# Side-chain requirements for a minibinder against a DUF2845 protein

The target is a DUF2845 domain-containing protein from Gammaproteobacteria, and the sequence used may represent only one domain of it. The binder is a 90-residue minibinder built from two long helices.

Target sequence: MRFREFCIGLLFGLLAFSATSTQAATMRCGSNLISEGELIVDVIRKCGQPAQRQVVGPAVDANGYVAKGAATIENWVYGPSNGAYQYLRFVDGRLVEIRTRMN

Starting design: DWAIPFAILYLPAKIMKTRREIRMTREAKRDALRRIYRAEEEGDEEELRRAERRLAEAVRRLRKLEKELRKLEEKLRKYVIILIIILIND

The site has two parts. One is the target's hydrophobic N-terminal helix, including F3, C7, L10, L11, L14 and F17. The other is a surface of strands and loops, where target I73, V91 and V96 lie among the charged E36, R89, R94, E97 and R99.

Every structure and binding outcome here is computed, and none comes from experiment. Each mutant is made from and compared with the working design, the best so far, and its edits are carried forward only if it is favored.

## 1. L55F

L55F is strongly disfavored by the calculation. Binder L55, in the second helix, rests against target V91, whereas the phenylalanine mutant cannot be placed reliably on the target. The rigid ring may be too bulky for the space leucine fills.

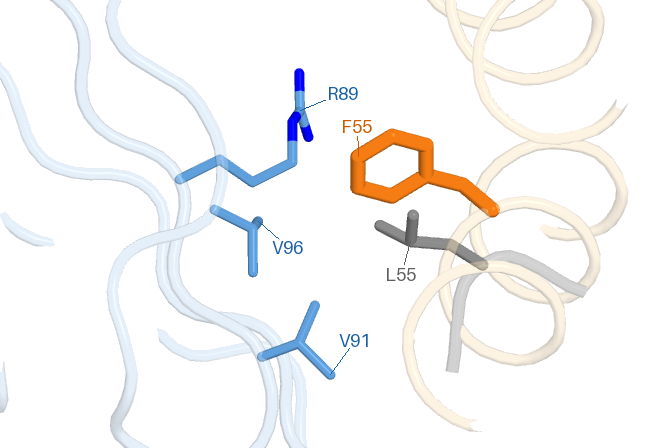
Binder edit L55F is shown with target R89, V91 and V96, with the old side chain gray, the new one orange and target residues blue. Each close-up shows one of several predicted models, with close polar atoms joined by dashes; the text follows the consensus of the predictions, so the two can differ.

## 2. L33A and R63K

Together, L33A and R63K are predicted to impair binding severely. Binder L33, in the first helix, lies against target R89 and E97, while binder R63 touches target R94 and hydrogen-bonds to the backbone of target V91. The mutant has no dependable bound arrangement. Alanine's smaller surface or lysine's lack of a guanidinium group could be responsible.

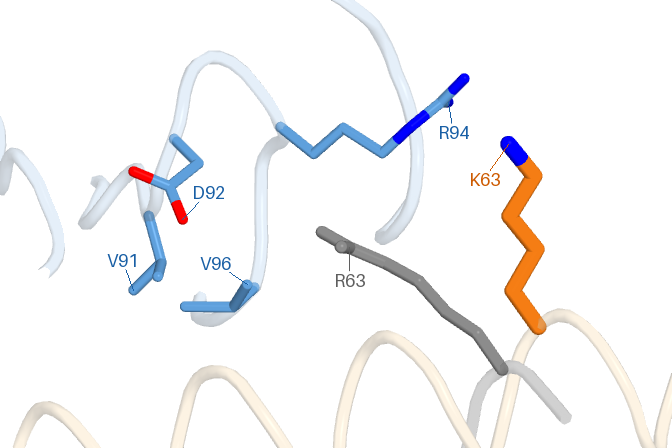
Binder edit R63K is shown with target V91, D92, R94 and V96.

## 3. L55T

The calculation strongly disfavors L55T. Leucine's contact with target V91 gives way to an uncertain complex. Threonine is shorter, more polar and less suited to a helix. Alongside the phenylalanine result, this suggests that both size and shape matter here.

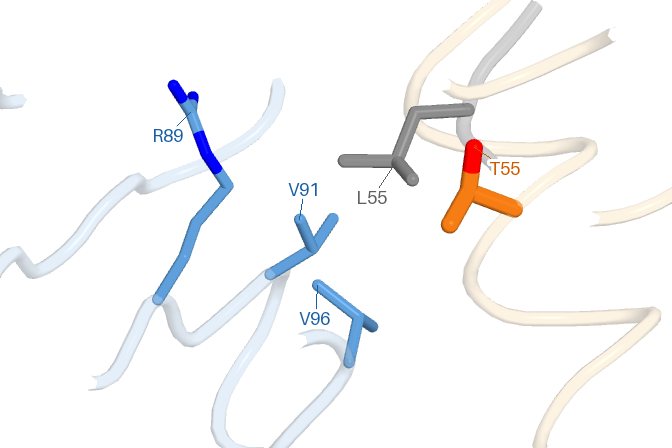
Binder edit L55T is shown with target R89, V91 and V96.

## 4. R60M

R60M is predicted to impair binding. Binder R60, in the second helix, hydrogen-bonds to the backbone of target G69. Methionine cannot donate that bond and lies against target R94 as the binder shifts.

Binder E40 and E52 gain salt bridges to target R89, and binder R53 takes over the bond to target G69. However, binder K29 loses its hold on target V96, and binder Y37 its hydrogen bond to target R99. The arginine may help to keep the binder in register.

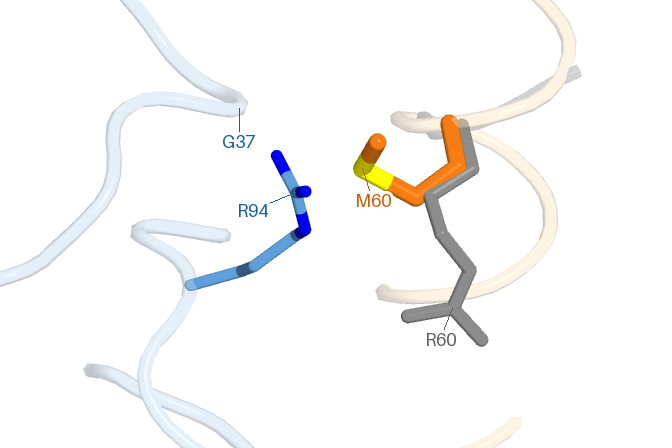
Binder edit R60M is shown with target G37 and R94, with the old binder superimposed on the new arrangement.

## 5. T18L and A56R

The pair T18L and A56R is strongly disfavored, and no reliable complex emerges. Binder T18, in the first helix, has no consistent target contact, while binder A56, in the second, grazes target G69, A71 and V91. Crowding by arginine is a plausible cause, although the edits are not separated.

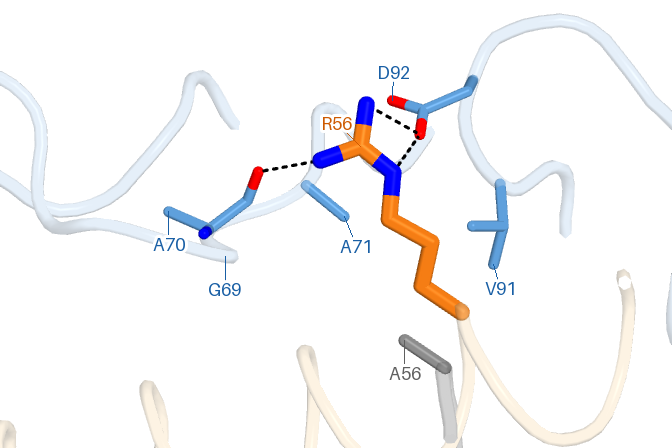
Binder edit A56R is shown with target G69, A70, A71, V91 and D92.

## 6. E52Y

E52Y is predicted to improve binding greatly. Binder E52, in the second helix, touches target I73, and tyrosine keeps this contact while reaching target V56. A broad aromatic ring probably covers these nonpolar strand residues better than a carboxylate, which is costly to remove from water. This mutant becomes the working design.

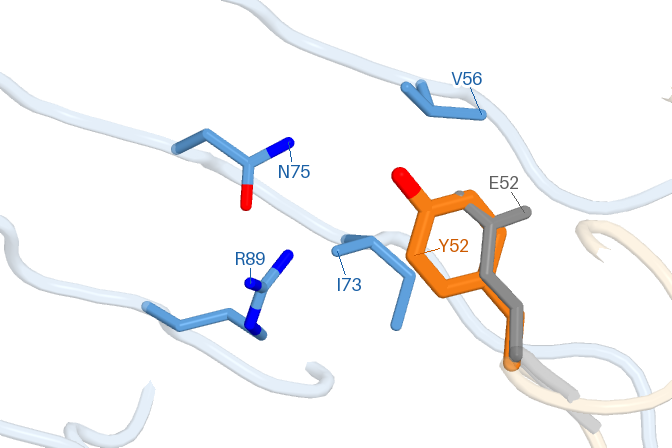
Binder edit E52Y is shown with target V56, I73, N75 and R89.

## 7. L87M

L87M leaves predicted binding essentially unchanged. Near the end of the second helix, both side chains meet target R4, C7 and I8, though the backbone hydrogen bond to target R4 disappears. Binder R19, L76 and R77 gain contacts farther along the target helix, while binder L83 loses target C7. Methionine appears to be a comparable hydrophobic filler.

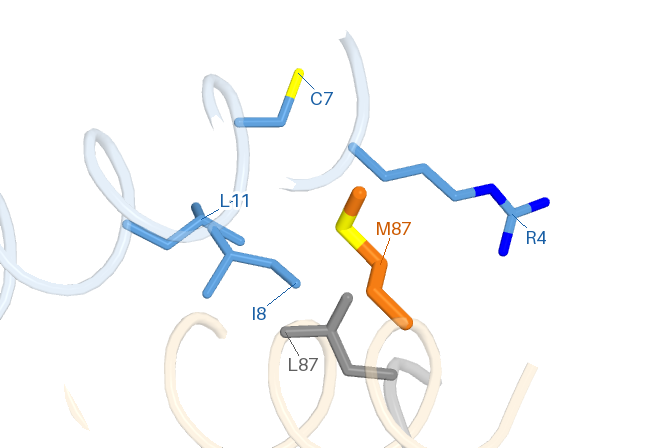
Binder edit L87M is shown with target R4, C7, I8 and L11.

## 8. P12M and R63W

The calculation favors P12M combined with R63W. In the binder's first helix, P12 touches target F17, and methionine extends the contact to target L14. In the working design, binder R63 sits close to the similarly charged target R94. Tryptophan removes that likely repulsion and lies against target V91 and R94.

Binder W2 also gains contact with target F3 and F6, and binder P5 with target F3. Either edit could account for the gain, and both enter the working design.

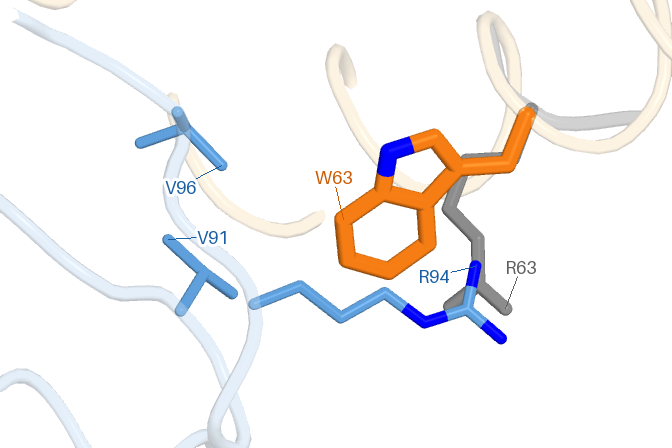
Binder edit R63W is shown with target V91, R94 and V96.

## 9. I4V

With I4V, the calculation shows no clear preference. Neither side chain, near the start of the binder's first helix, holds a lasting target contact, so losing a methylene group probably matters little. A new contact between binder Y37 and target E97 brings no evident benefit.

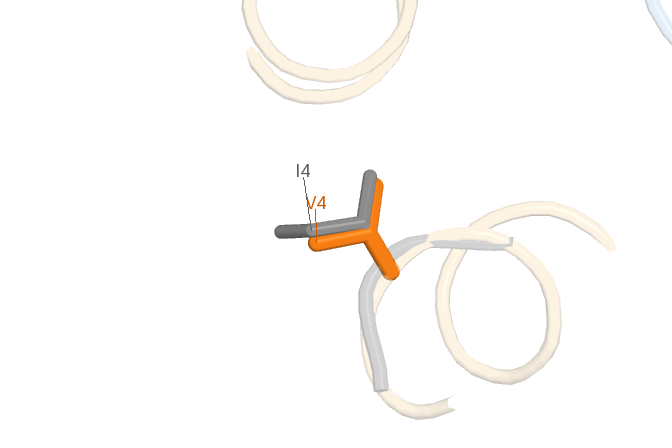
Binder edit I4V is shown, with no target residue near enough to draw.

## 10. L87F

L87F is neutral for predicted binding. Leucine now touches target R4 and C7, whereas phenylalanine touches target R4 and I8 and lacks the backbone hydrogen bond. Binder P5 loses target C7, and binder R26 loses target T22. This position seems to accept varied hydrophobic shapes.

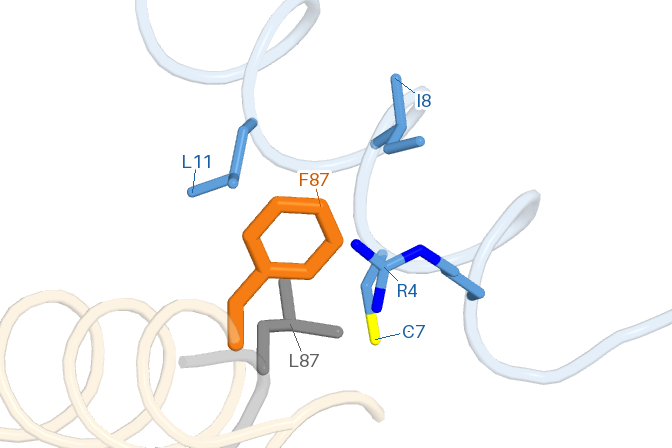
Binder edit L87F is shown with target R4, C7, I8 and L11.

## 11. Y52Q and W63E

Combining Y52Q with W63E is predicted to impair binding greatly. Glutamine retains target I73 but misses target V56. Glutamate forms a salt bridge with target R94 but gives up tryptophan's contact with target V91. Binder V59 also loses target V91, and binder R60 its bonds to target A70 and D92. The new charge pair apparently cannot make up for these losses.

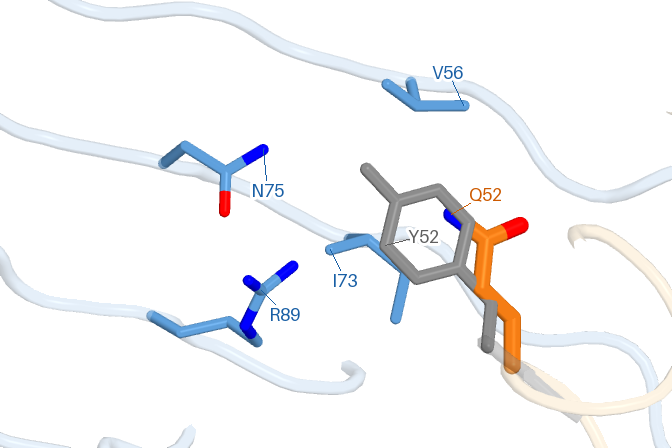
Binder edit Y52Q is shown with target V56, I73, N75 and R89.

## 12. I36V and A58T

I36V with A58T is neither favored nor disfavored. Binder position 36, in the first helix, only brushes target R89 before and after, and position 58, in the second, makes no regular contact. Binder Y37 again gains contact with target E97. Both edited positions seem peripheral enough to tolerate modest changes.

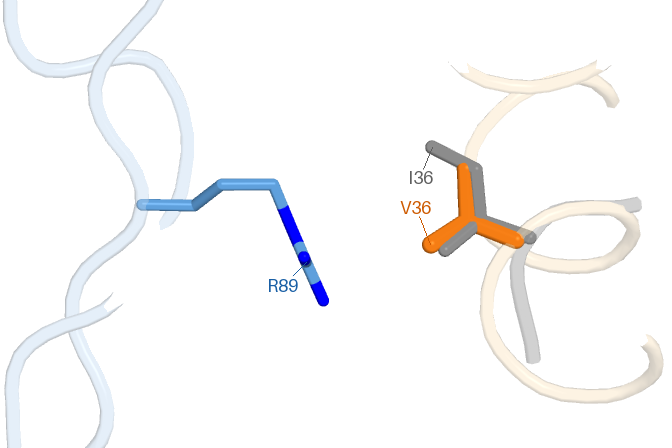
Binder edit I36V is shown with target R89.

## 13. R60H and D90Q

R60H and D90Q are together strongly disfavored by the calculation. Binder R60 hydrogen-bonds to the backbone of target G69 and A70 and pairs with target D92. The shorter histidine instead touches and hydrogen-bonds to target R94. At the binder's C-terminus, glutamine exchanges the salt bridge to target R4 for glancing contact with target F3 and R4.

Binder R26, Y37 and Y52 also lose contact with target T22, R99 and V56, respectively. Either broken salt bridge may contribute.

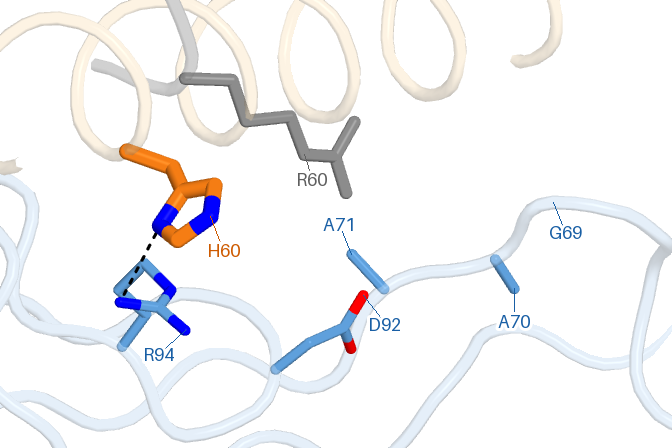
Binder edit R60H is shown with target G69, A70, A71, D92 and R94.

## 14. L55A and R60Y

A large impairment of binding is predicted for L55A with R60Y. Alanine loses target V91 and only skims target V96, while tyrosine abandons arginine's loop bonds to lie against target R94. Binder A56 gains contact with target V91, but binder K29, Y52 and V59 lose contact with target V96, V56 and V91, respectively. Both positions are sensitive in single mutants, so both edits may contribute.

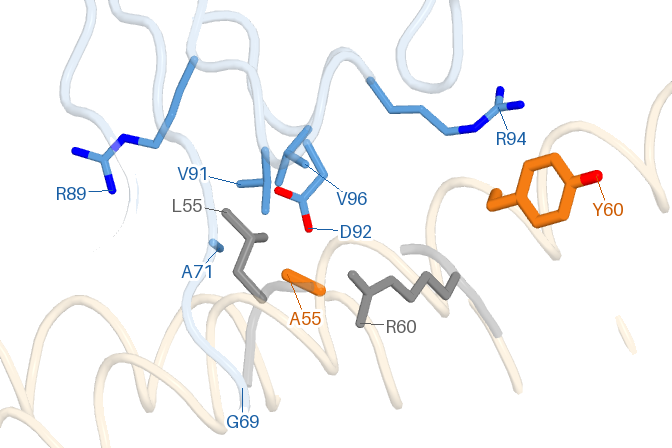
Binder edits R60Y and L55A are shown with target G69, A71, R89, V91, D92, R94 and V96.

## 15. D1T and Y52F

The calculation disfavors D1T with Y52F. The binder's first residue has only marginal contact with target F3 in either form. Phenylalanine keeps target I73 but loses target V56, which suggests that tyrosine's hydroxyl extends or orients the ring's contact. An effect of D1T cannot be excluded.

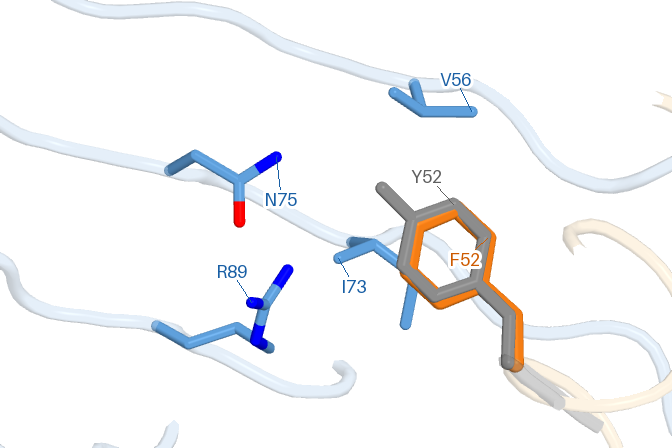
Binder edit Y52F is shown with target V56, I73, N75 and R89.

## 16. E27R

E27R makes no appreciable difference to predicted binding. Neither residue at this position in the binder's first helix engages the target consistently, which probably explains why reversing the charge is tolerated.

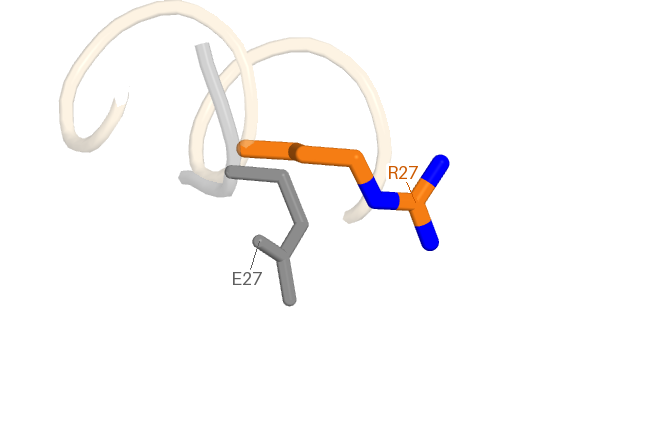
Binder edit E27R is shown, with no target residue near enough to draw.

## 17. I82M

The calculation is indifferent to I82M. Neither side chain, late in the binder's second helix, keeps a target contact. Binder R26 loses target T22 without evident cost, suggesting that this contact is dispensable.

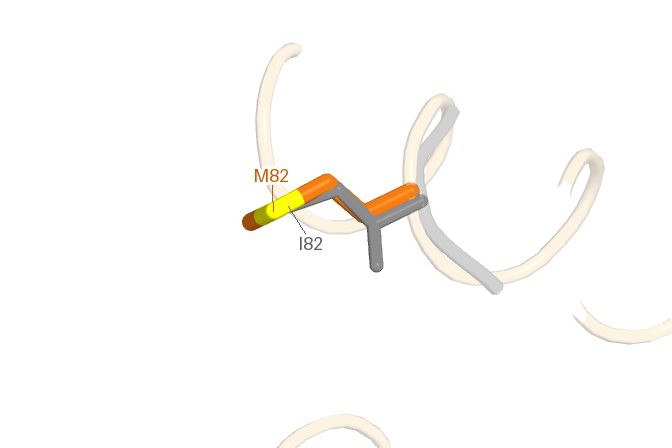
Binder edit I82M is shown, with no target residue near enough to draw.

## 18. Y52R and V59P

Y52R with V59P is predicted to impair binding severely. Binder Y52 covers target V56 and I73, and binder V59 covers target V91 and V96, but the mutant has no trustworthy placement. Arginine would bring charge to a nonpolar patch, and proline could distort the second helix. Either might suffice.

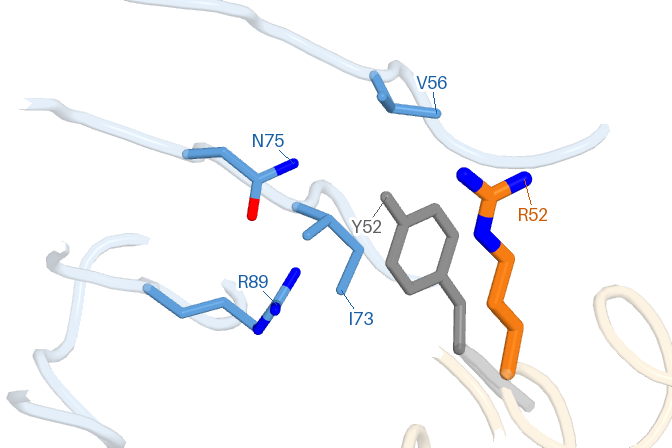
Binder edit Y52R is shown with target V56, I73, N75 and R89, with the mutant superimposed on the earlier arrangement.

## 19. A56Q

A56Q is strongly disfavored by the calculation. Where alanine only grazes the target, glutamine hydrogen-bonds to the backbone of target G69 and presses against target A71. Binder W63 gains contact with target D92, but binder R60 loses its bond to target A70. The added contacts do not explain the size of the penalty, though the larger side chain may crowd the loop.

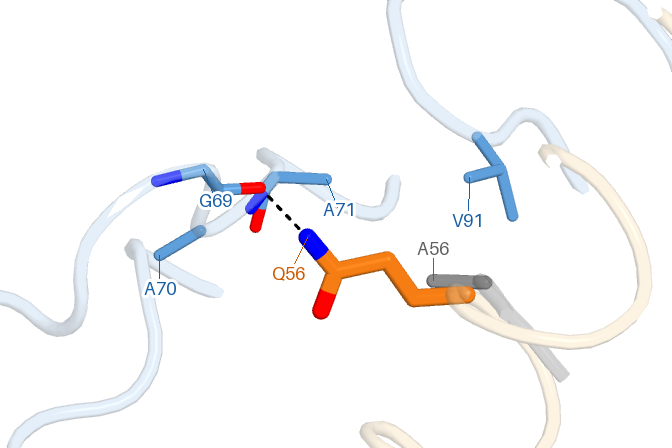
Binder edit A56Q is shown with target G69, A70, A71 and V91.

## The resulting design and the target's preferences

The best design is that of mutant 8, carrying P12M, E52Y and R63W. It is strongly favored over the start, and its interface is predicted with confidence.

Final design: DWAIPFAILYLMAKIMKTRREIRMTREAKRDALRRIYRAEEEGDEEELRRAYRRLAEAVRRLWKLEKELRKLEEKLRKYVIILIIILIND

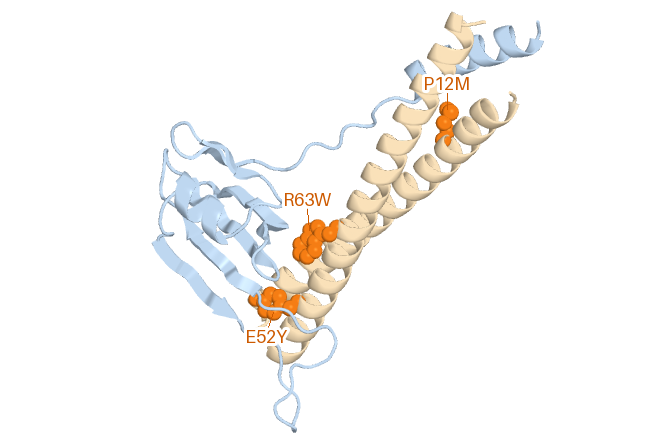
The final complex is shown with the target pale blue, the binder pale orange and the side chains that differ from the start as orange spheres.

Against the target's strands, the predictions favor closely fitted, largely nonpolar side chains. Tyrosine at binder position 52 spans target V56 and I73 and gives the clearest gain. Binder L55, V59 and W63 surround target V91, although tryptophan's benefit is seen only together with M12. Beside the target loop, the predictions favor a small alanine at position 56 and an arginine at position 60 that reaches target G69, A70 and D92.

Along the target's N-terminal helix, the modelled interface is hydrophobic, involving binder W2, P5, I8, L9, M12, I15, M16, L76, V80, L83 and I84, while position 87 accepts leucine, methionine or phenylalanine. Binder K29, E40 and D90 form salt bridges with target E36, R89 and R4, respectively, and binder Y37 hydrogen-bonds to target E97 and R99. These polar contacts are not tested individually.

The predictions argue against enlarging binder A56, changing the size or shape of L55, or replacing R60 with a residue that loses the loop. They also disfavor every mutant that removes Y52, though each carries another edit. A new hydrogen bond or salt bridge is not expected to help if it costs the fit at these positions.